# Redesigning an Antibody Fv Against a DUF503 Domain Protein, One Mutation at a Time

Arg31 is the residue to notice first on this target. It sits in a helix beside Arg30, in a site that also includes Arg26, Arg82, Lys68 and Lys75, so much of the surface is positively charged. Arginine is a versatile partner: it can pair with acids, form hydrogen bonds through its charged end group, and lie against the flat face of an aromatic ring. The site is not uniform, though. Asp35, Asp37 and Asp80 add negative charge, while Leu36, Val64, Val69 and Ile76 offer greasy patches, with small Ser72 and Gly79 among them.

The target is a DUF503 domain-containing protein from Actinomycetota. The binder is an antibody Fv, made of a heavy chain (VH) and a light chain (VL). Residues are numbered sequentially along each chain, not by an antibody scheme.

Target: MLAALVTVELHVPGASSLKERRGPVRSLVRRLRNDLDVSVAELGDQDLWQRATLGVAIAASSEVGARKVAQSVEKICAGDPRVEVIGFSVEIVQTES

Starting binder: VH: EVQLQQSGAELVKPGASVKLSCTASGFSIKDDFMHWVKQRPEQGLEWIGRIYPLTGFTKYDPKFQGKATITADTSSNSAYLQLSSLTSEDTAVYYCSRSDLQPPLNYWGQGTLVTVSA VL: DIQMTQSPSSLSASLGGKVTITCKASQDVYDLVAWYQHKPGKGPRLLIHYASYLFPGIPSRFSGSGSGRDYSFSISNLEPEDIATYYCLQYSRGVTFGGGTKLEIK

Predicted starting complex, target first:
Amino acid sequence: MLAALVTVELHVPGASSLKERRGPVRSLVRRLRNDLDVSVAELGDQDLWQRATLGVAIAASSEVGARKVAQSVEKICAGDPRVEVIGFSVEIVQTES
Amino acid sequence: EVQLQQSGAELVKPGASVKLSCTASGFSIKDDFMHWVKQRPEQGLEWIGRIYPLTGFTKYDPKFQGKATITADTSSNSAYLQLSSLTSEDTAVYYCSRSDLQPPLNYWGQGTLVTVSA
Amino acid sequence: DIQMTQSPSSLSASLGGKVTITCKASQDVYDLVAWYQHKPGKGPRLLIHYASYLFPGIPSRFSGSGSGRDYSFSISNLEPEDIATYYCLQYSRGVTFGGGTKLEIK
């Protein structure tokens, strides 16, 4: 089984608190789950007012398929007027089980 | 230059099936969602379902489970809606719509009228 | 499944006036709400997405607001071209349209 682990770094312009960041980020997480049926978690940088990091897990039967779904993640995030994508990475993981 | 061209009007009998097509130009459907929407005469819009051609995954409104089947053919750049066991309640205009993964349902076809009459 | 209860079902208003349409979701839709204008013989036209963001090319007299389950859409300075049926749509879990609001200008 192949998985892609996607990290998306976001800038939330104009946020002055973690609460103001939370709305757009939660909404984006919901949309990614609804549109792409992927697993999404908000990662680490909870202390940065205008920064958020999303972790996305994609199960796929091939690396090409996993990377295409990752591109769709990037497209949804990049098209959201509430946020700016400032980092994007994909790591392919294979399980031996 | 983005266009969605839908197949022509259909006149069909109760109990039959019909398959409607929606052909895209100016973009590739494999990277987008393709939606189908129903509008009965003098009624509002009803979402039927969608397909993500990249993965082949479909999602349907529960009201259309068993009634509608959505498919796509990336080689012809087309999406399809098949409606089975037609009744008079299936008489409607059917729209296809594109979601390019940024705004929802942002391009629409011209609609296809399906008339079910005995 | 998420229900979108749109009200009112019809409106009549004067040129230059303002109207407001509401949609209530059966559960939180996370600001994943869009508003459409639909005129006979055409496909719907996207006006607002993400609850309050004007789609490019749409006049600023259209506006949207809300959060959670409660969303509103307004048209100010009504013009004759605004005669249409308006729909809300949620896209947080599947897709659900509101019942529509038919706007007439007297």

Every pose and every binding outcome below is a computed estimate, and only experiments could confirm them.

## VH D100S and VL R93K

Next to the baseline, the mutant with VH D100S and VL R93K was predicted to bind worse. Asp100 is in CDR-H3 and Arg93 in CDR-L3. The first mutation removed a negative charge, while the second kept a positive one on a differently shaped side chain. Neither the starting design nor this mutant had a reliably predicted placement on the target, so no contacts can explain the result. The starting design remained the baseline.

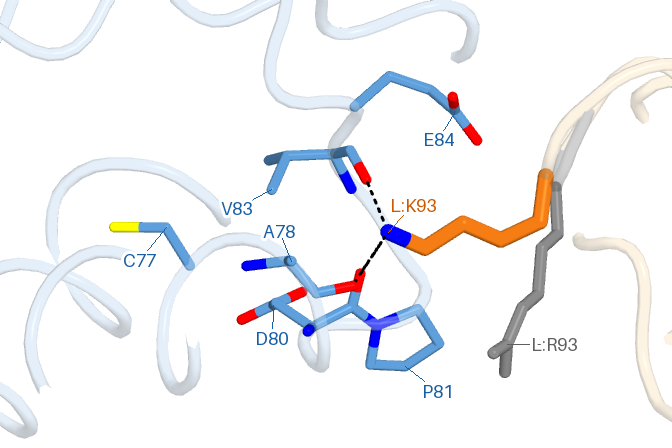
VL R93K in close-up, old side chain gray and new one orange, with the old binder laid onto the new pose and target residues including Asp80, Pro81 and Glu84 in blue. Only one of the repeated predictions is pictured each time, with dashes for its possible hydrogen bonds; the text counts only contacts that most of the models share.

## VL Y30Q and VL Y50W

The predicted binding outlook for VL Y30Q with VL Y50W was negative: worse than the baseline. Tyr30 is in CDR-L1 and Tyr50 in CDR-L2. Glutamine gave up an aromatic ring for a polar amide, and tryptophan exchanged one aromatic for a bulkier one. Again the modelling settled on no dependable pose before or after, which leaves the cause open. The baseline was unchanged.

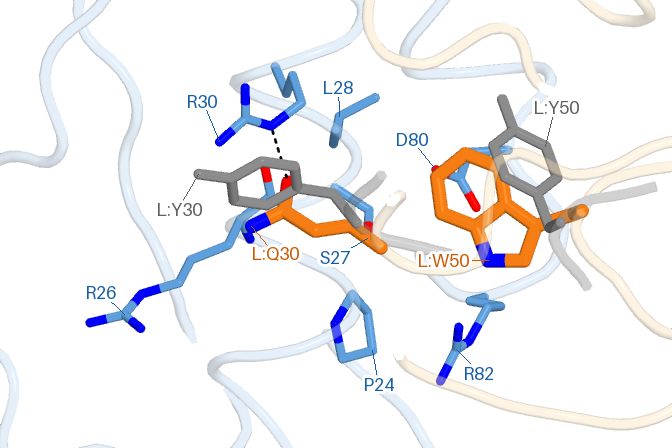
VL Y50W and VL Y30Q in close-up, with target residues including Arg26, Ser27, Arg30 and Arg82.

## VH D100F

With VH D100F introduced into the binder, binding to the target was predicted to weaken. This CDR-H3 mutation replaced a small acid with a large, uncharged aromatic. The interface was still unresolved for both versions, so the contacts offer no reason. The starting design stayed in place.

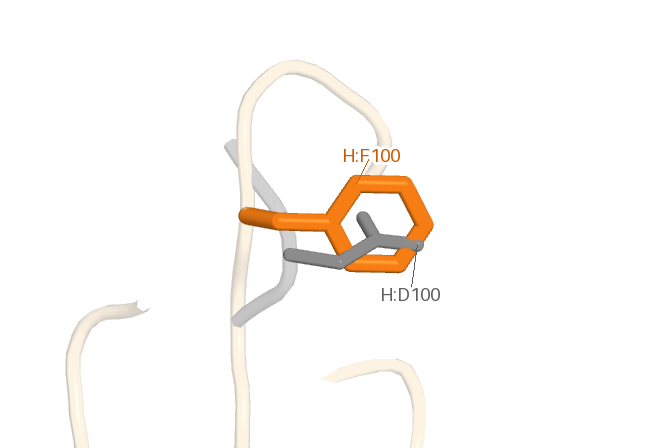
VH D100F in close-up, with the old binder laid onto the new pose and no target residue close enough to be drawn.

## VH L54E

The VH L54E mutant was predicted to bind the target more avidly than the baseline. Residue 54 is in CDR-H2. With leucine there, no pose could be trusted; with glutamate, the model placed the binder clearly, and Glu54 lay against the target's Lys68. A likely reason is charge: an acid suits a lysine better than a greasy leucine does. L54E was carried forward, and the design containing it became the baseline.

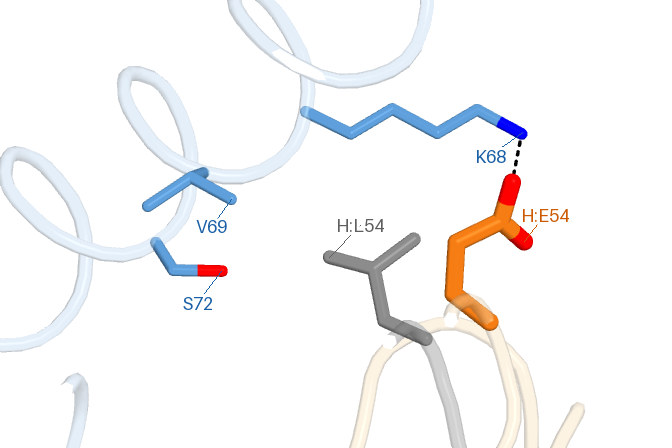
VH L54E in close-up, with target residues Lys68, Val69 and Ser72.

## VL Y50N

As for VL Y50N, the binder was predicted to end up binding far worse. In the baseline, Tyr50 of CDR-L2 formed a hydrogen bond with the target's Arg31 and packed against Arg31, Asp80, Pro81 and Arg82. With asparagine, the model no longer gave a dependable interface. Asparagine is polar but small and has no ring, so it probably could not replace that broad packing. The mutation was dropped.

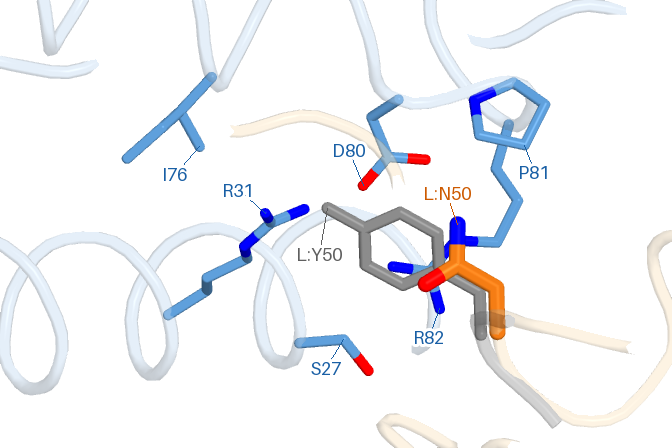
VL Y50N in close-up, with target residues including Arg31, Asp80, Pro81 and Arg82.

## VL S92A

Introduced into the binder, VL S92A gave a predicted affinity that was about the same as the baseline's. Ser92, in CDR-L3, made two kinds of hydrogen bond to the target's Arg30, one from its backbone and one from its side chain. Alanine has no hydroxyl, so the side-chain bond disappeared, while the backbone bond remained. That surviving bond may be why the loss cost so little. Serine was kept.

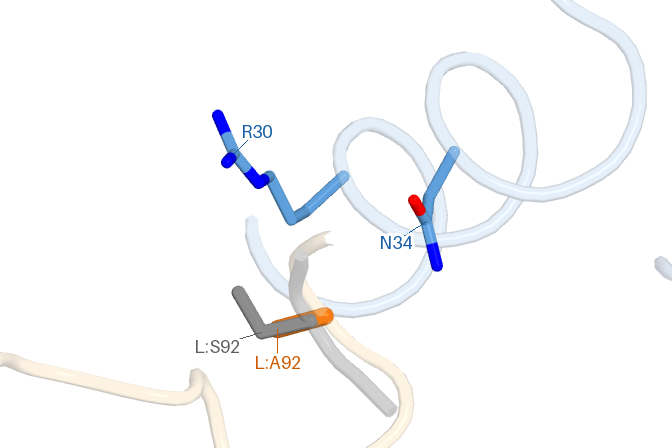
VL S92A in close-up, with target residues Arg30 and Asn34.

## VH D100S and VH Q102K

Next to the baseline, the mutant with VH D100S and VH Q102K was predicted to bind far worse. Both residues are in CDR-H3. Asp100 had made a backbone hydrogen bond to the target's Lys75; Gln102 had made one to Arg31 and packed on Gly79. Neither set of contacts could be placed with any certainty in the mutant. One plausible factor is that the pair removed a negative charge and added a positive one facing a basic surface, but the two effects cannot be separated here. The baseline stood.

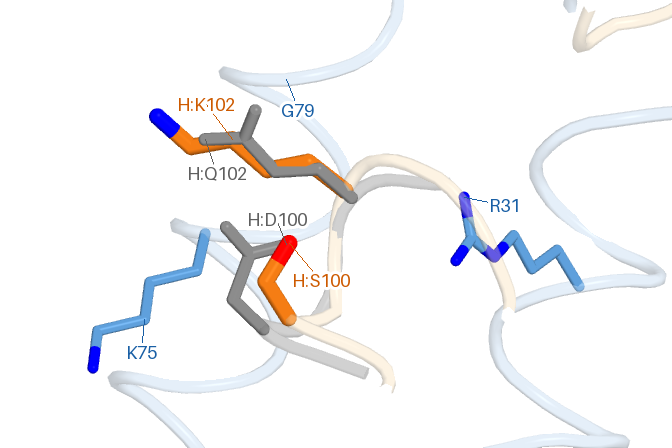
VH Q102K and VH D100S in close-up, with target residues Arg31, Lys75 and Gly79.

## VL Y50F

The predicted outlook for VL Y50F was strongly negative, far below the baseline. Phenylalanine keeps tyrosine's ring and loses only its hydroxyl, which makes this a pointed test of the CDR-L2 position. Tyr50's hydrogen bond to the target's Arg31 needs that hydroxyl. Its loss may be what hurt, although the whole interface became uncertain in the model, including the packing on Arg31, Asp80, Pro81 and Arg82. Tyrosine stayed.

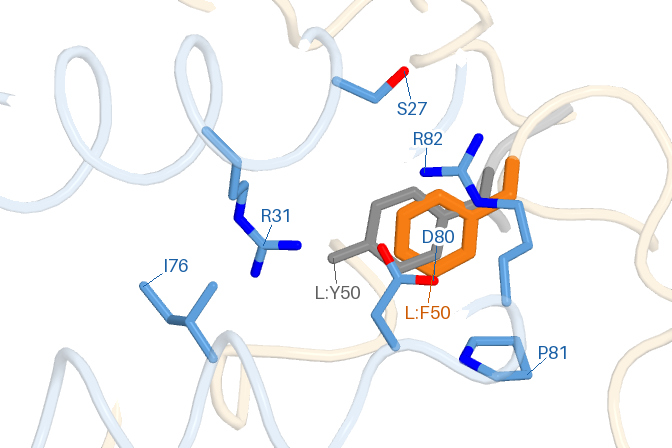
VL Y50F in close-up, with target residues including Arg31, Asp80, Pro81 and Arg82.

## VL Y53L

With VL Y53L introduced into the binder, binding was predicted to weaken greatly. Tyr53, also in CDR-L2, had packed against the target's Pro81 and Arg82. Leucine is greasy but not aromatic, and no dependable contact was modelled for it. An aromatic ring can lie well against both proline and arginine, which probably favors tyrosine here. The mutation was not kept.

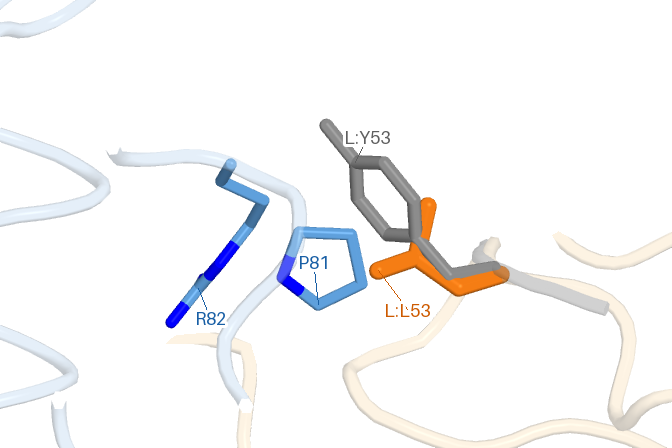
VL Y53L in close-up, with target residues Pro81 and Arg82.

## VH D32Y, VH Q102K and VL R93S

The mutant with VH D32Y, VH Q102K and VL R93S was predicted to bind the target far less avidly than the baseline. Asp32, in CDR-H1, had formed a salt bridge with the target's Lys75, which an uncharged tyrosine cannot do. Gln102 in CDR-H3 had its backbone bond to Arg31 and its packing on Gly79, while VL Arg93 in CDR-L3 had only a marginal contact with Arg30 and Asn34. None of these was reliably recovered. The lost salt bridge and the added lysine are both reasonable suspects, but the combination hides their shares. The baseline was retained.

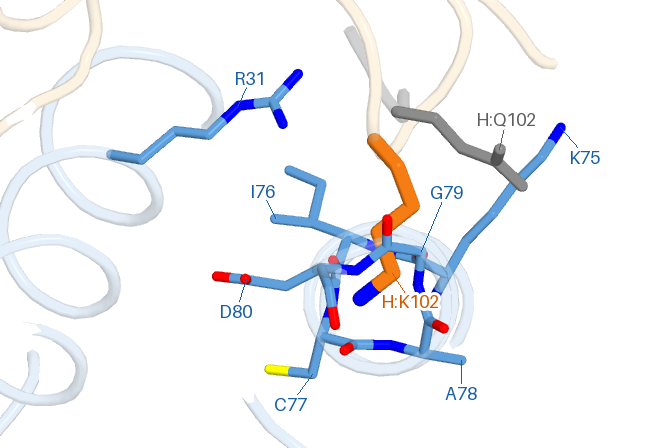
VH Q102K in close-up, with the mutant laid onto the earlier design's pose and target residues including Arg31, Lys75, Ile76 and Gly79.

## VL L32F

As for VL L32F, the binder was predicted to end up binding far worse. Leu32 is in CDR-L1, where it had packed against the target's Arg30 and Arg31. Phenylalanine is also greasy, so polarity does not account for the result. Its bulkier ring may simply have fitted poorly, and the model gave no firm pose to check this against. Leucine remained.

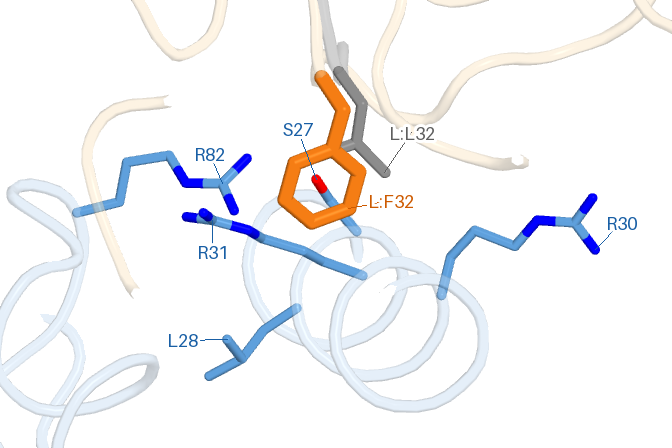
VL L32F in close-up, with the mutant laid onto the earlier design's pose and target residues including Ser27, Arg30 and Arg31.

## VH F57L and VH L101M

Introduced together, VH F57L and VH L101M gave a predicted affinity that was improved. Residue 57, in CDR-H2, had no steady contact with the target before or after. Residue 101, in CDR-H3, had packed on Ser72 and Ile76 as leucine; as methionine it also reached Lys75, and its backbone formed a hydrogen bond to Arg31. Elsewhere, VH Phe33 now packed on Asp35. Methionine's longer side chain may explain the wider packing, but neither mutation was tested alone. Both were carried forward into the new baseline.

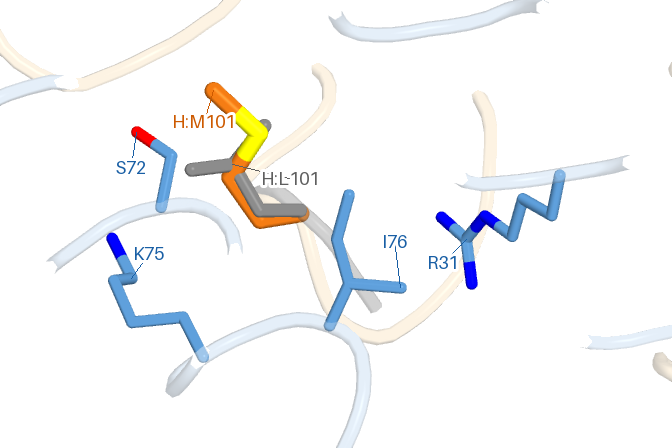
VH L101M in close-up, with target residues Arg31, Ser72, Lys75 and Ile76.

## VH D100S

Next to the baseline, the mutant with VH D100S alone was predicted to bind worse. By this stage Asp100 in CDR-H3 made only a fleeting contact with the target's Lys75, and Ser100 made no steady one. The larger change was next door in function: VH Asp32 lost its salt bridge with the same lysine. Less negative charge around Lys75 is a plausible reason for the decline. Aspartate was kept.

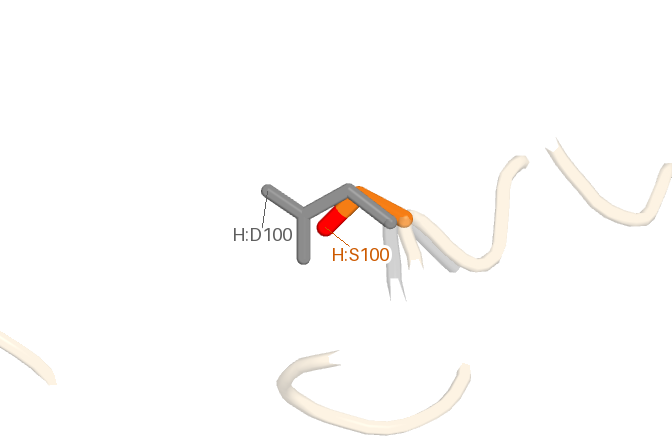
VH D100S in close-up, with no target residue close enough to be drawn.

## VH T55I

The predicted outlook for VH T55I was positive: better than the baseline. Thr55 in CDR-H2 had no steady partner on the target, whereas Ile55 made a light contact with Gly65 and Val69. Isoleucine is greasier than threonine, which probably suits a valine neighbor. The gain came even though VH Met101's backbone hydrogen bond to Arg31 was no longer seen. T55I joined the baseline.

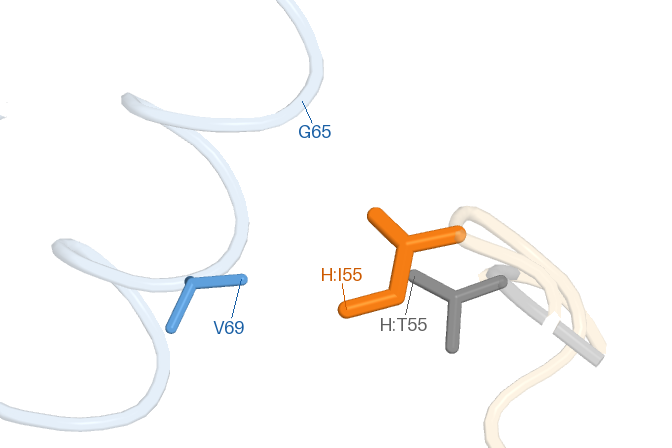
VH T55I in close-up, with target residues Gly65 and Val69.

## VL L32N, VL Y50E and VL G94L

With VL L32N, VL Y50E and VL G94L introduced together, binding was predicted to weaken. Asn32 in CDR-L1 gained hydrogen bonds to the target's Ser27 but packed only on Arg31, no longer on Arg30. In CDR-L2, Glu50 formed salt bridges with Arg31 and Arg82, yet lost most of tyrosine's packing and brought its negative charge close to Asp80. Residue 94, in CDR-L3, kept its backbone hydrogen bond to Asn34. VL Tyr30 gained packing on Arg26, but three VH contacts vanished: Asp31's salt bridge with Lys68, and side-chain hydrogen bonds from Arg50 and Lys59 to the backbones of Asp35 and Asn34. The repulsion at Asp80 may have contributed, though no single mutation can be blamed. None was kept.

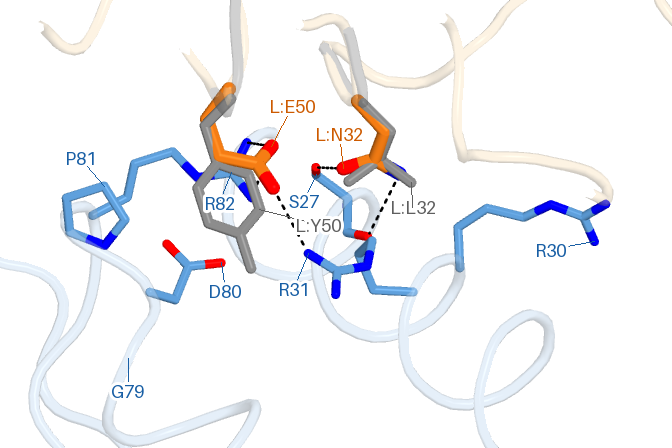
VL Y50E and VL L32N in close-up, with target residues including Ser27, Arg31, Asp80 and Arg82.

## VH Y52F and VL Y50F

The mutant with VH Y52F and VL Y50F was predicted to bind the target less avidly than the baseline. Each mutation removed a tyrosine hydroxyl. In CDR-H2, Tyr52 lost its hydrogen bond to the target's Ser72 and kept only a glancing contact. In CDR-L2, Phe50 still packed on Asp80, Pro81 and Arg82, but its hydrogen bond to Arg31 and its packing there were gone. New contacts from VH Met101 to Arg31 and VH Gln102 to Ile76 evidently did not compensate. Losing two polar contacts is the likeliest reason, with their shares unresolved. Both tyrosines stayed.

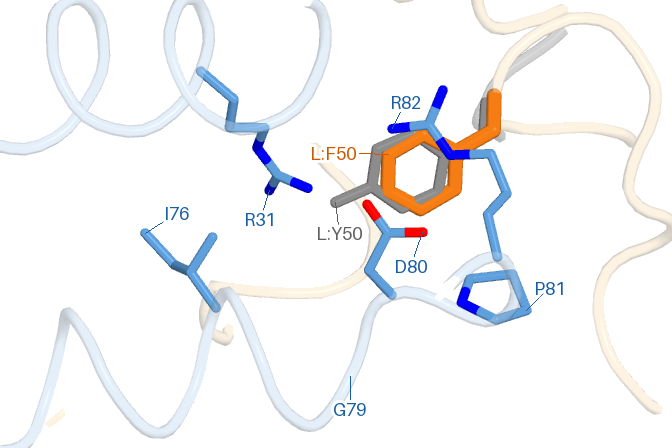
VL Y50F in close-up, with target residues including Arg31, Gly79, Asp80 and Arg82.

## VH Q102T, VL Y91H and VL G94L

As for VH Q102T, VL Y91H and VL G94L, the binder was predicted to end up binding better. At the mutated positions the listed contacts did not change: residue 102 in CDR-H3 kept its backbone bond to the target's Arg31 and its packing on Gly79, while residues 91 and 94 in CDR-L3 kept their backbone bonds to Asn34, with residue 91 still packed on Arg31. Elsewhere, VH Tyr52 gained packing on Leu36 and VL Tyr30 on Arg26, while VH Arg50 and Lys59 lost hydrogen bonds around Asp35 and Asn34. These mixed changes do not clearly explain the gain. All three mutations were carried forward.

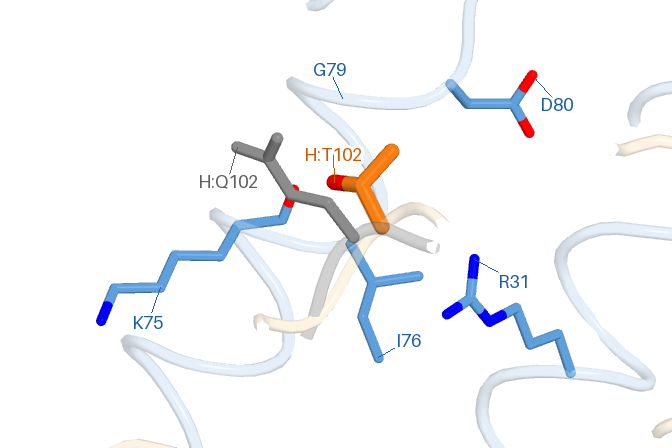
VH Q102T in close-up, with target residues including Arg31, Lys75, Ile76 and Gly79.

## The resulting design

This mutant is the overall best, predicted to bind far better than the starting design. It carries VH L54E, T55I, F57L, L101M and Q102T, and VL Y91H and G94L.

Final binder: VH: EVQLQQSGAELVKPGASVKLSCTASGFSIKDDFMHWVKQRPEQGLEWIGRIYPEIGLTKYDPKFQGKATITADTSSNSAYLQLSSLTSEDTAVYYCSRSDMTPPLNYWGQGTLVTVSA VL: DIQMTQSPSSLSASLGGKVTITCKASQDVYDLVAWYQHKPGKGPRLLIHYASYLFPGIPSRFSGSGSGRDYSFSISNLEPEDIATYYCLQHSRLVTFGGGTKLEIK

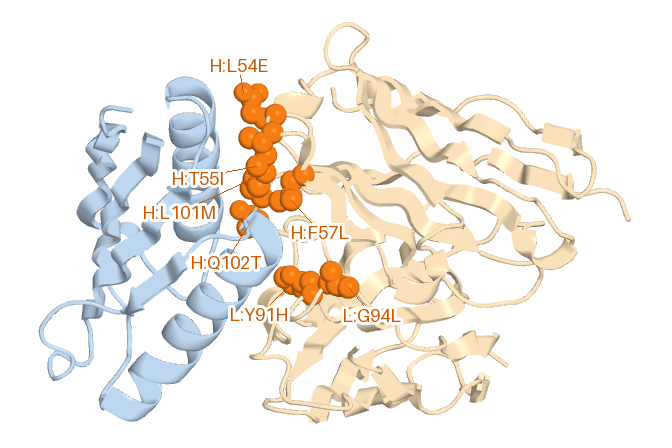
The whole final complex, with the target pale blue, the binder pale orange, and the side chains that differ from the start shown as orange spheres.

## What this target wants from a binder

The predictions favor a light chain that meets the arginines with aromatic and well-fitted greasy side chains. VL position 50 is the clearest case: tyrosine, with both ring and hydroxyl, serves Arg31, Asp80, Pro81 and Arg82, and every replacement tried was predicted to be worse, alone or in combination. VL 53 favors tyrosine over leucine against Pro81 and Arg82. VL 32 favors leucine over phenylalanine; asparagine was tried only alongside other mutations. At VL 92, the side-chain hydroxyl seems dispensable as long as the backbone bond to Arg30 persists.

On the heavy chain, the predictions favor acids facing the lysines. Glu54 suits Lys68, as does Asp31 in the final model, and Asp100 is worth keeping, perhaps because it helps maintain negative charge near Lys75. Asp32 may matter for the same reason, but it was changed only in company. Position 55 favors a greasy side chain near Val69. Methionine at 101 looks promising against Ser72, Lys75 and Ile76, though it arrived together with F57L. Tyrosine at 52 appears useful for Ser72 and Leu36, with similar doubt.

The main things to avoid are stripping acids from the lysine-facing side, trimming the light-chain tyrosines, and placing an acid near Asp80. Lysine at VH 102 is also suspect beside so much positive charge, although it was never tested alone, while threonine there belonged to a predicted improvement. VL Arg93 still sits close to Arg30 with like charge in the final model, but the replacements tried there came only in combinations that were predicted to be worse, so its best side chain remains an open question.